# Reading an antibody interface on a bacterial DUF433 protein

The surface covered by the binder combined helices with their neighbouring loops, where acidic side chains lay among aromatic and basic ones. It belonged to a bacterial DUF433 domain-containing protein, and the binder was an antibody Fv with chains VH and VL.

Target sequence: MRSAVVKIDPDILGGTPCFADTRVPVKTLFDYLEGGDNLDTFLDEFPSVKREQAVALLEESRQALLAA

Starting design: VH: QVQLVQSGSEVKKPGASVTVSCKASGYTFTDLNMHWVRQAPGQGLEWIGWIRPNDGRTNYGQKFEDRVSMTRETSISTAYMELRSLRSDDTAVYYCLTTDPGYRRTFVYWGQGTLVTVSS VL: DIQMTQSPSTLSASVGDRVTITCRASQTIDINLAWYQQKPGKAPNILIYKASNLYNGVPARFSGGGSGTEFTLTISGLQPDDFATYYCQQGRTRSPTFGQGTKVEIK

Structure prediction before any mutation:
């Protein structure tokens, strides 16, 4: 999957997929939502992630599931 | 590698204030909240609060709200915790600590601890 | 605040034993629980996150279980390195709290 908001860089957390221009793994958003937090709480705890990046990731995930 | 290095031990009298510093390295200081906990001798861990380094916003434990202030200096990647109106039961090891984003609200990185002794 | 209560406070065991420590939350925390090991004079180390997931490099003899309000940490085949104090911690809220600790001592 190629994504405008996901970056894989071997020098950032060993190549863990992260939000672009951050060191925050994209899985962290899902961990927070699954753990009972809302998007505002996630963004407050990870200020390097912009709201539009998080929403775009959720939209990409929705589209990937629907295309399957 | 992430390191959190704290200031040295302190001895204080009741009614005084103490400030503990925590210098961070090995990650972008403004990316993660810095938390503080304490541990009284022979006792468990007690969460004090966090500071968000990018804008200085704080969230304090209810027990500490009117006595604690957390600040930071981003240019030197350092967080500070001030505890005021000290009492003998504030004697504890104070830790700074932070999470790793890959491990849901789990404290992976800890400072070495700072012993604060409050005695009359 | 969510209160975390551990039992027992102290546990005596021998090398090779299977030991179980429990942690109870005053309200549901779903699976938002972590376990830490602390040795004298040192800061705690993470063992388990999200109730049952081993942190990277933690020996497989450690396991975690539970959800909601009741959780366990199990050490299968206790080793000399495992004599320490163990803490649970809830991460359901932005104001995390810790259990009071369980000291595992050599019998």

Residues are numbered sequentially along each chain rather than by an antibody convention, and those without a VH or VL label belong to the target. All structures and effects on binding were computed from predicted interfaces, not measured. Each candidate was built from, and compared with, the best design so far, called the working design.

## 1. VH 104 and VL 30

Swapping VH arginine 104 to tyrosine and VL aspartate 30 to phenylalanine was predicted to be damaging. In CDR-H3, VH Arg104 had lain against Asp31, Tyr32 and Gly35, hydrogen-bonded to the Gly35 backbone and formed a salt bridge with Asp37. Tyrosine still met Asp31 and Tyr32 but offered Asp37 only a neutral hydrogen bond. VL 30, in CDR-L1, was peripheral before and after. Lost charge pairing was a plausible cause, although the swaps were not separated.

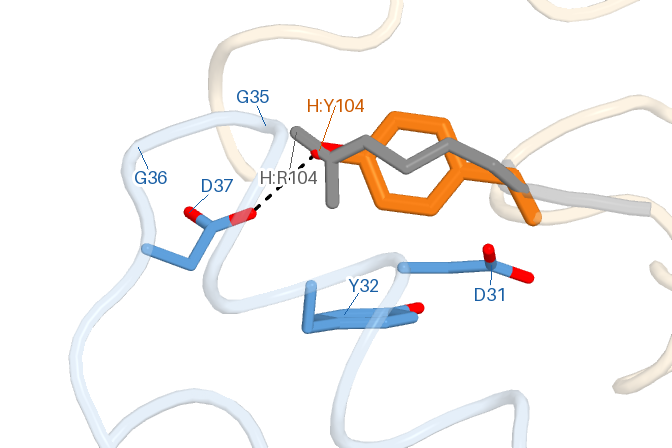
VH arginine 104 to tyrosine near Asp31, Tyr32 and Asp37, with the old side chain gray, the new one orange and target residues blue. In every panel, a dashed line is a polar contact in that particular model; a bond that most other predictions lack is treated as absent in the text.

## 2. VH 105

The candidate carrying VH arginine 105 to threonine ranked far worse. This CDR-H3 arginine had rested on Tyr32 and formed salt bridges with Asp37 and Glu45. The variant could not be placed reliably, so its contacts were unknown, but short, neutral threonine presumably could not span those carboxylates.

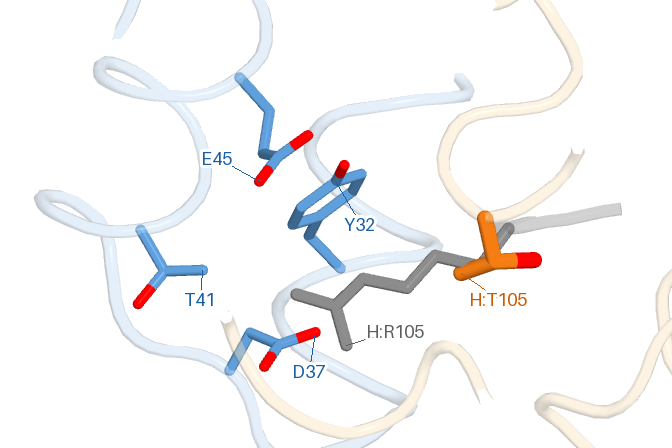
VH arginine 105 to threonine, with Tyr32, Asp37, Thr41 and Glu45.

## 3. VL 94

Changing VL arginine 94 to histidine ranked worse. From CDR-L3, the arginine had contacted Thr41 and paired with Asp44 and Glu45. The histidine variant's position on the target was uncertain. Being shorter and mostly uncharged at neutral pH, histidine was probably a poor partner for these acids.

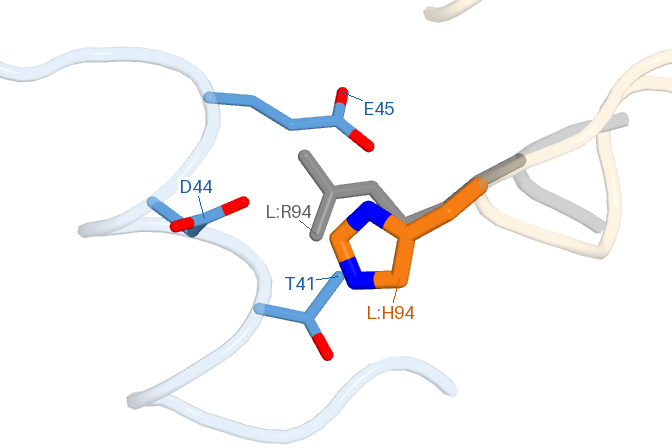
VL arginine 94 to histidine, with Thr41, Asp44 and Glu45.

## 4. VH 105

VH arginine 105 to glutamine was predicted to be severely damaging. Again, no dependable binding arrangement emerged. Glutamine is longer than threonine and can donate hydrogen bonds, so the two results suggested that polarity could not replace arginine's charge and reach at Asp37 and Glu45.

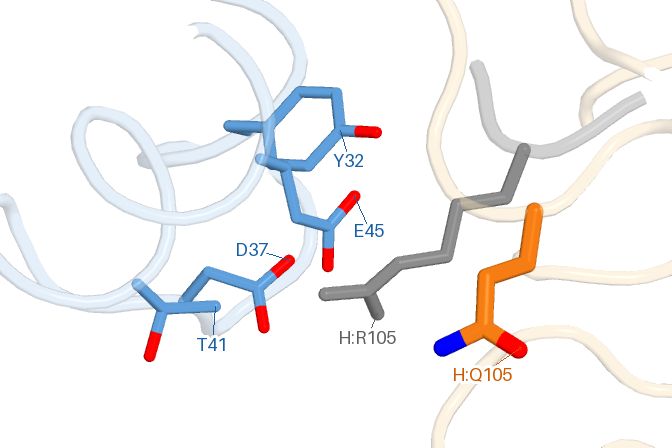
VH arginine 105 to glutamine, laid onto the earlier design's pose, with Tyr32, Asp37, Thr41 and Glu45.

## 5. VH 32 and VH 33

Together, VH leucine 32 to arginine and VH asparagine 33 to threonine ranked worse. In CDR-H1, the leucine had made a hydrophobic contact with Phe46, whereas arginine only grazed Glu45 and Pro47. Threonine engaged more closely than asparagine had, hydrogen-bonding to the backbone of Asp44 and Glu45. Other contacts appeared, but VH Arg52 lost its polar bonds to Asp44 and VH Gly102 its backbone bond to Lys27. The losses may have outweighed the gains, though neither swap could be blamed alone.

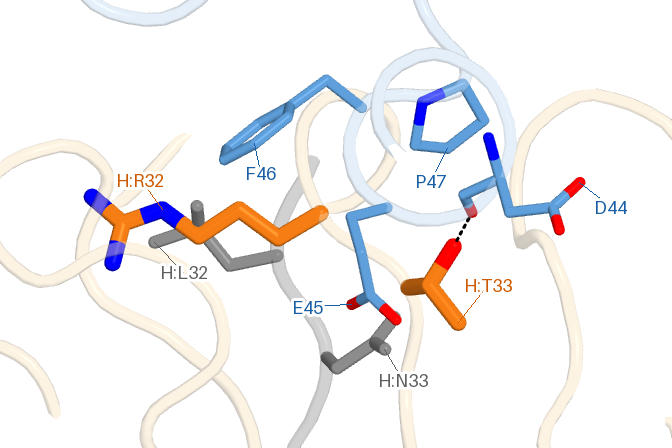
VH leucine 32 to arginine and VH asparagine 33 to threonine, with Asp44, Glu45, Phe46 and Pro47.

## 6. VH 31

Swapping VH aspartate 31 to lysine was predicted to be damaging. This CDR-H1 aspartate had only skimmed Arg23 and the stretch from Glu45 to Ser48. Lysine reached the Asp21 backbone and lay against Ser48, while VH Arg104 lost contact with Asp31 and VL Arg94 drew back from Asp44. A positive charge near Arg23 may have been unwelcome.

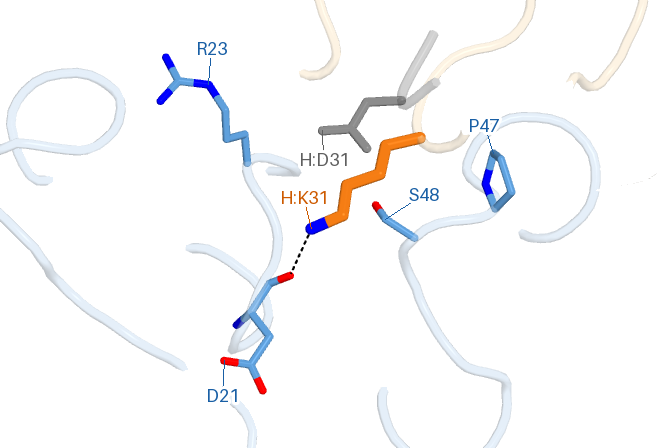
VH aspartate 31 to lysine, with Asp21, Arg23, Pro47 and Ser48.

## 7. VH 104

With VH arginine 104 to glycine, the candidate ranked worse. Glycine kept no stable contact where arginine had covered Asp31, Tyr32 and Gly35 and paired with Asp37. New contacts around Leu43 and Asp44 apparently did not compensate, and VH Pro101 also lost its backbone bond to Thr28.

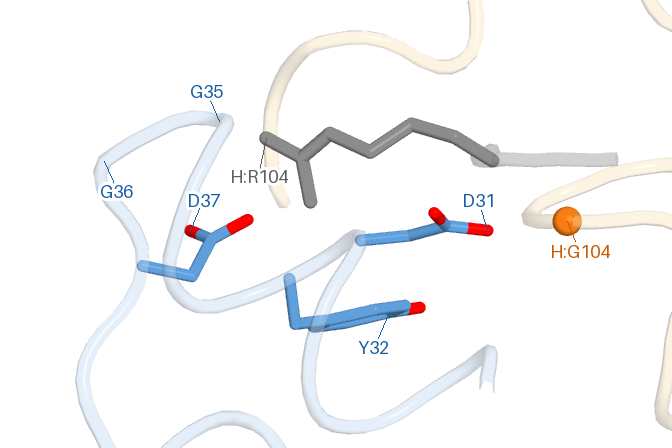
VH arginine 104 to glycine, with Asp31, Tyr32, Gly35, Gly36 and Asp37.

## 8. VH 31

VH aspartate 31 to histidine was predicted to be advantageous and was carried into the working design. Histidine settled against Ser48, which aspartate had only brushed. VH Asn33 gained a hydrogen bond to the Asp44 backbone and contact with Glu45, and VH Trp50 met Asp44, although VH Arg52 lost its salt bridge there. Lysine had also reached Ser48, so that contact alone did not explain the gain. A largely neutral ring may have suited this edge better than either charge.

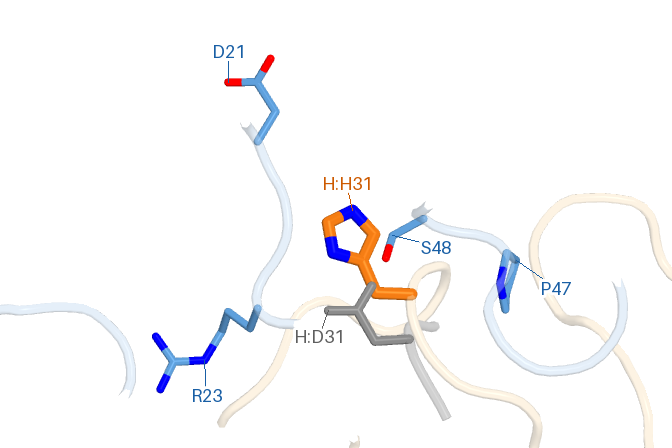
VH aspartate 31 to histidine, with Asp21, Arg23, Pro47 and Ser48.

## 9. VH 32 and VH 101

The candidate with VH leucine 32 to glutamine and VH proline 101 to asparagine ranked better and became the working design. VH 32 now sat at the margin near Pro47, with either side chain. In CDR-H3, asparagine kept proline's contacts with Arg23, Val24 and Phe46 and its backbone bond to Thr28, and added a hydrogen bond to the Arg23 backbone. That bond was a plausible source of the gain, though the swaps came together. Meanwhile, VH Gly102 lost its bond to Lys27, and VL Lys50 moved near that like charge.

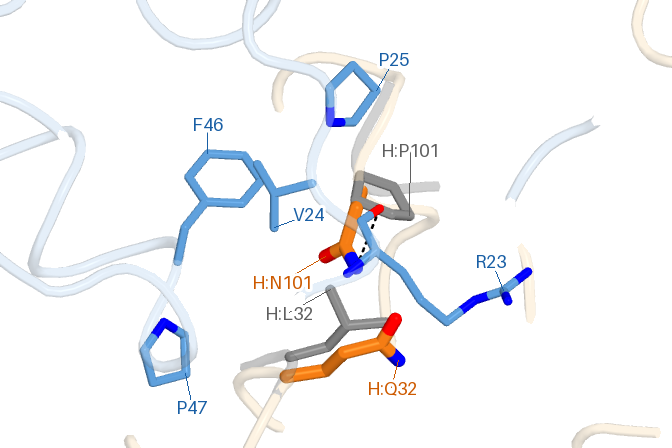
VH leucine 32 to glutamine and VH proline 101 to asparagine, with Arg23, Val24, Pro25, Phe46 and Pro47.

## 10. VH 101

Changing VH asparagine 101 to glycine ranked worse. Glycine made only glancing contact with Arg23, Val24 and Phe46. The neighbouring VH Asp100 and VH Gly102 took up backbone bonds to Arg23 and Thr28, which suggested that the missing side-chain bulk, or added loop flexibility, mattered.

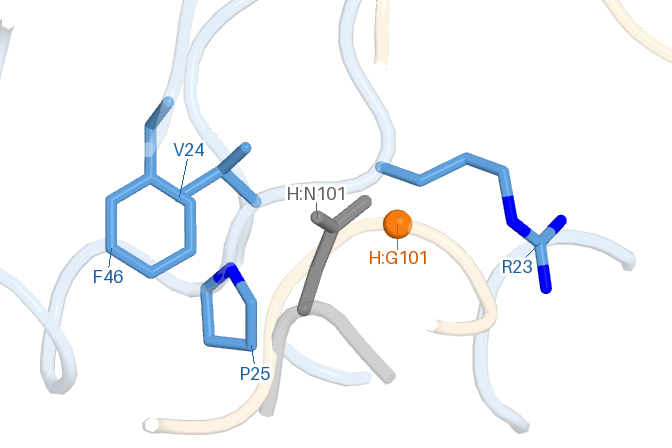
VH asparagine 101 to glycine, with Arg23, Val24, Pro25 and Phe46.

## 11. VH 33 and VH 101

Combining VH asparagine 33 to isoleucine with VH asparagine 101 to alanine was predicted to be strongly damaging. Isoleucine still touched Glu45 but lost the hydrogen bond to the Asp44 backbone. Alanine retained Val24, Phe46 and Thr28 but let go of Arg23. VH Trp50 also left Asp44, while VH Arg52 regained its salt bridge. Replacing amides with nonpolar groups probably left the target's backbone less well satisfied, but each swap's share was unknown.

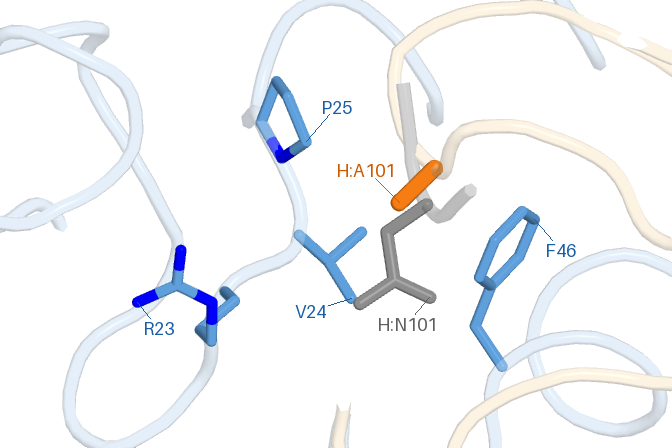
VH asparagine 101 to alanine, with Arg23, Val24, Pro25 and Phe46.

## 12. VH 31 and VH 54

VH histidine 31 to tyrosine with VH asparagine 54 to aspartate ranked better, and both swaps joined the working design. Tyrosine lay against Ser48 as histidine had, and VH 54, in CDR-H2, stayed at the fringe near Pro47. These local contacts did not explain the gain. A subtle reseating may have helped, since VH Trp50 now met Glu45, and VH Tyr103 and VH Arg104 met Asp31.

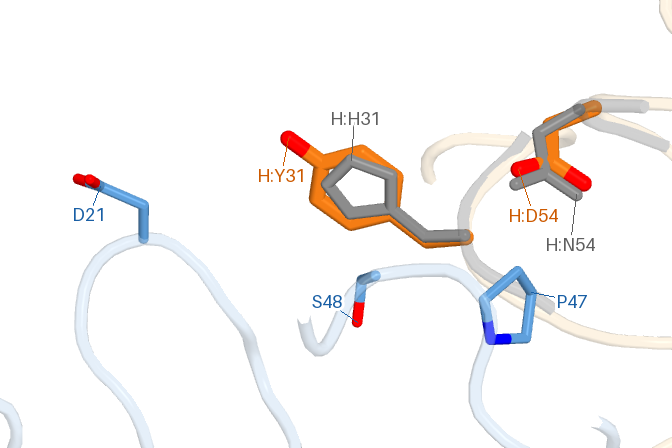
VH histidine 31 to tyrosine and VH asparagine 54 to aspartate, with Asp21, Pro47 and Ser48.

## 13. VH 101 and VH 104

The pairing of VH asparagine 101 to glycine and VH arginine 104 to serine ranked far worse. Glycine loosened the hold on Arg23, Val24 and Phe46. Serine hydrogen-bonded to Tyr32 but gave up arginine's contacts with Asp31, Gly35 and Asp37. A salt bridge between VL Lys50 and Asp31 apparently could not offset the trimming of CDR-H3.

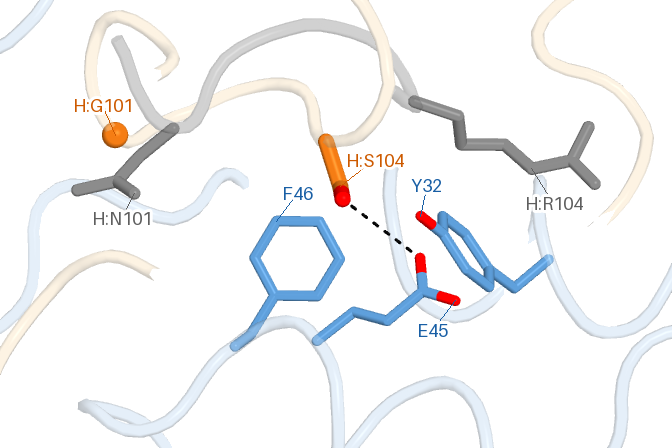
VH asparagine 101 to glycine and VH arginine 104 to serine, with the old binder laid onto the new pose, near Tyr32, Glu45 and Phe46.

## 14. VH 101

On its own, VH asparagine 101 to glycine was predicted to be highly damaging in this working design. Asparagine's bonds to Arg23 and Thr28 vanished, as did close contact with Val24 and Phe46. VH Tyr103 also left Asp31, and VH Arg104 lost its bond to Gly35. Unlike in candidate 10, no neighbours picked up new bonds, which may explain the larger penalty.

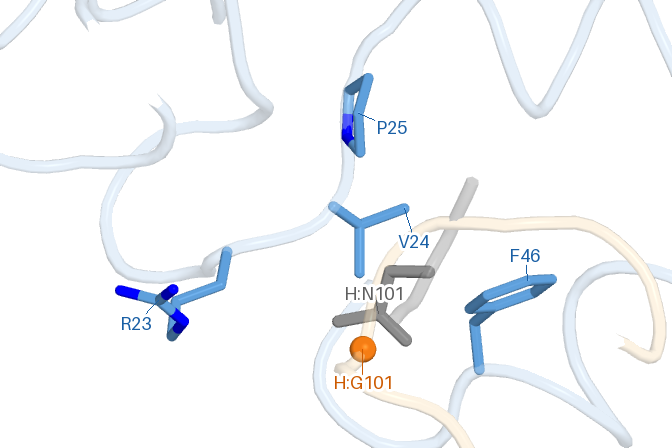
VH asparagine 101 to glycine, with Arg23, Val24, Pro25 and Phe46.

## 15. VH 104

The single swap of VH arginine 104 to serine ranked far worse. Serine touched Tyr32 and Phe46, but the bonds to Gly35 and Asp37 were gone. VH Asn101 also lost its hold on Arg23, Thr28 and Phe46, suggesting that these CDR-H3 positions supported each other.

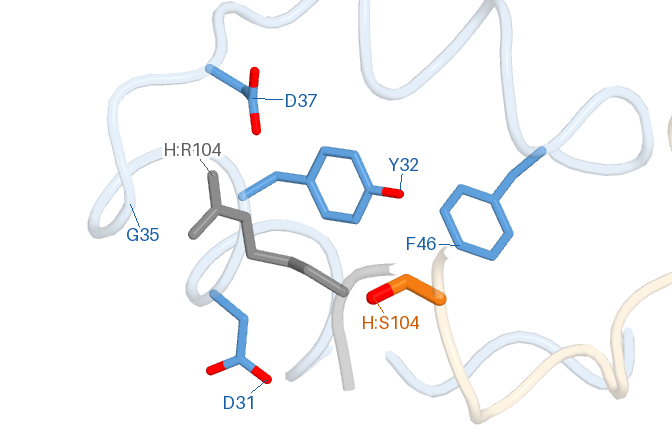
VH arginine 104 to serine, with Asp31, Tyr32, Gly35, Asp37 and Phe46.

## The final design

Candidate 12 was the best overall and ranked far better than the start, with a confidently predicted interface. It carried VH Tyr31, VH Gln32, VH Asp54 and VH Asn101, with VL unchanged.

Final design: VH: QVQLVQSGSEVKKPGASVTVSCKASGYTFTYQNMHWVRQAPGQGLEWIGWIRPDDGRTNYGQKFEDRVSMTRETSISTAYMELRSLRSDDTAVYYCLTTDNGYRRTFVYWGQGTLVTVSS VL: DIQMTQSPSTLSASVGDRVTITCRASQTIDINLAWYQQKPGKAPNILIYKASNLYNGVPARFSGGGSGTEFTLTISGLQPDDFATYYCQQGRTRSPTFGQGTKVEIK

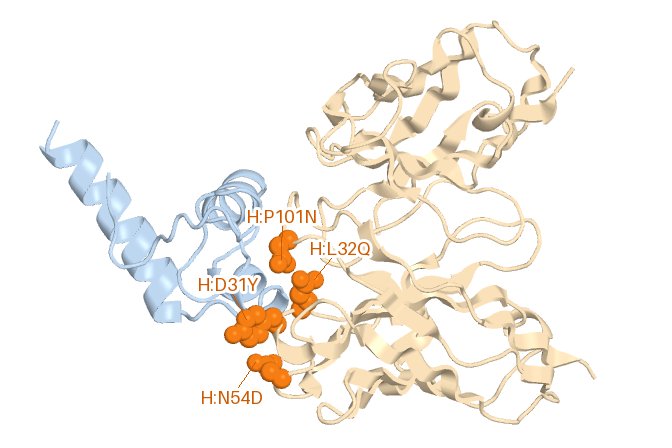
The whole final complex, with the target pale blue, the binder pale orange and side chains that differ from the start as orange spheres.

## What this target wants from a binder

The predictions favored long, positive side chains facing the target's acids: VH Arg104 at Asp37, VH Arg105 at Asp37 and Glu45, and VL Arg94 at Asp44. VH Arg57 also paired with Asp44, although it was never varied.

Beside these charges, the models favored asparagine at VH 101, bonding to the Arg23 backbone while resting on Val24 and Phe46. The best design also kept VH Asn33 against the Asp44 backbone, though that position was never changed alone. At VH 31, a ring against Ser48 was preferred, either histidine or, alongside VH Asp54, tyrosine.

The predictions argued against neutral or shorter replacements for the tested arginines, glycine at VH 101, lysine at VH 31, and nonpolar residues at VH 33 and VH 101 together.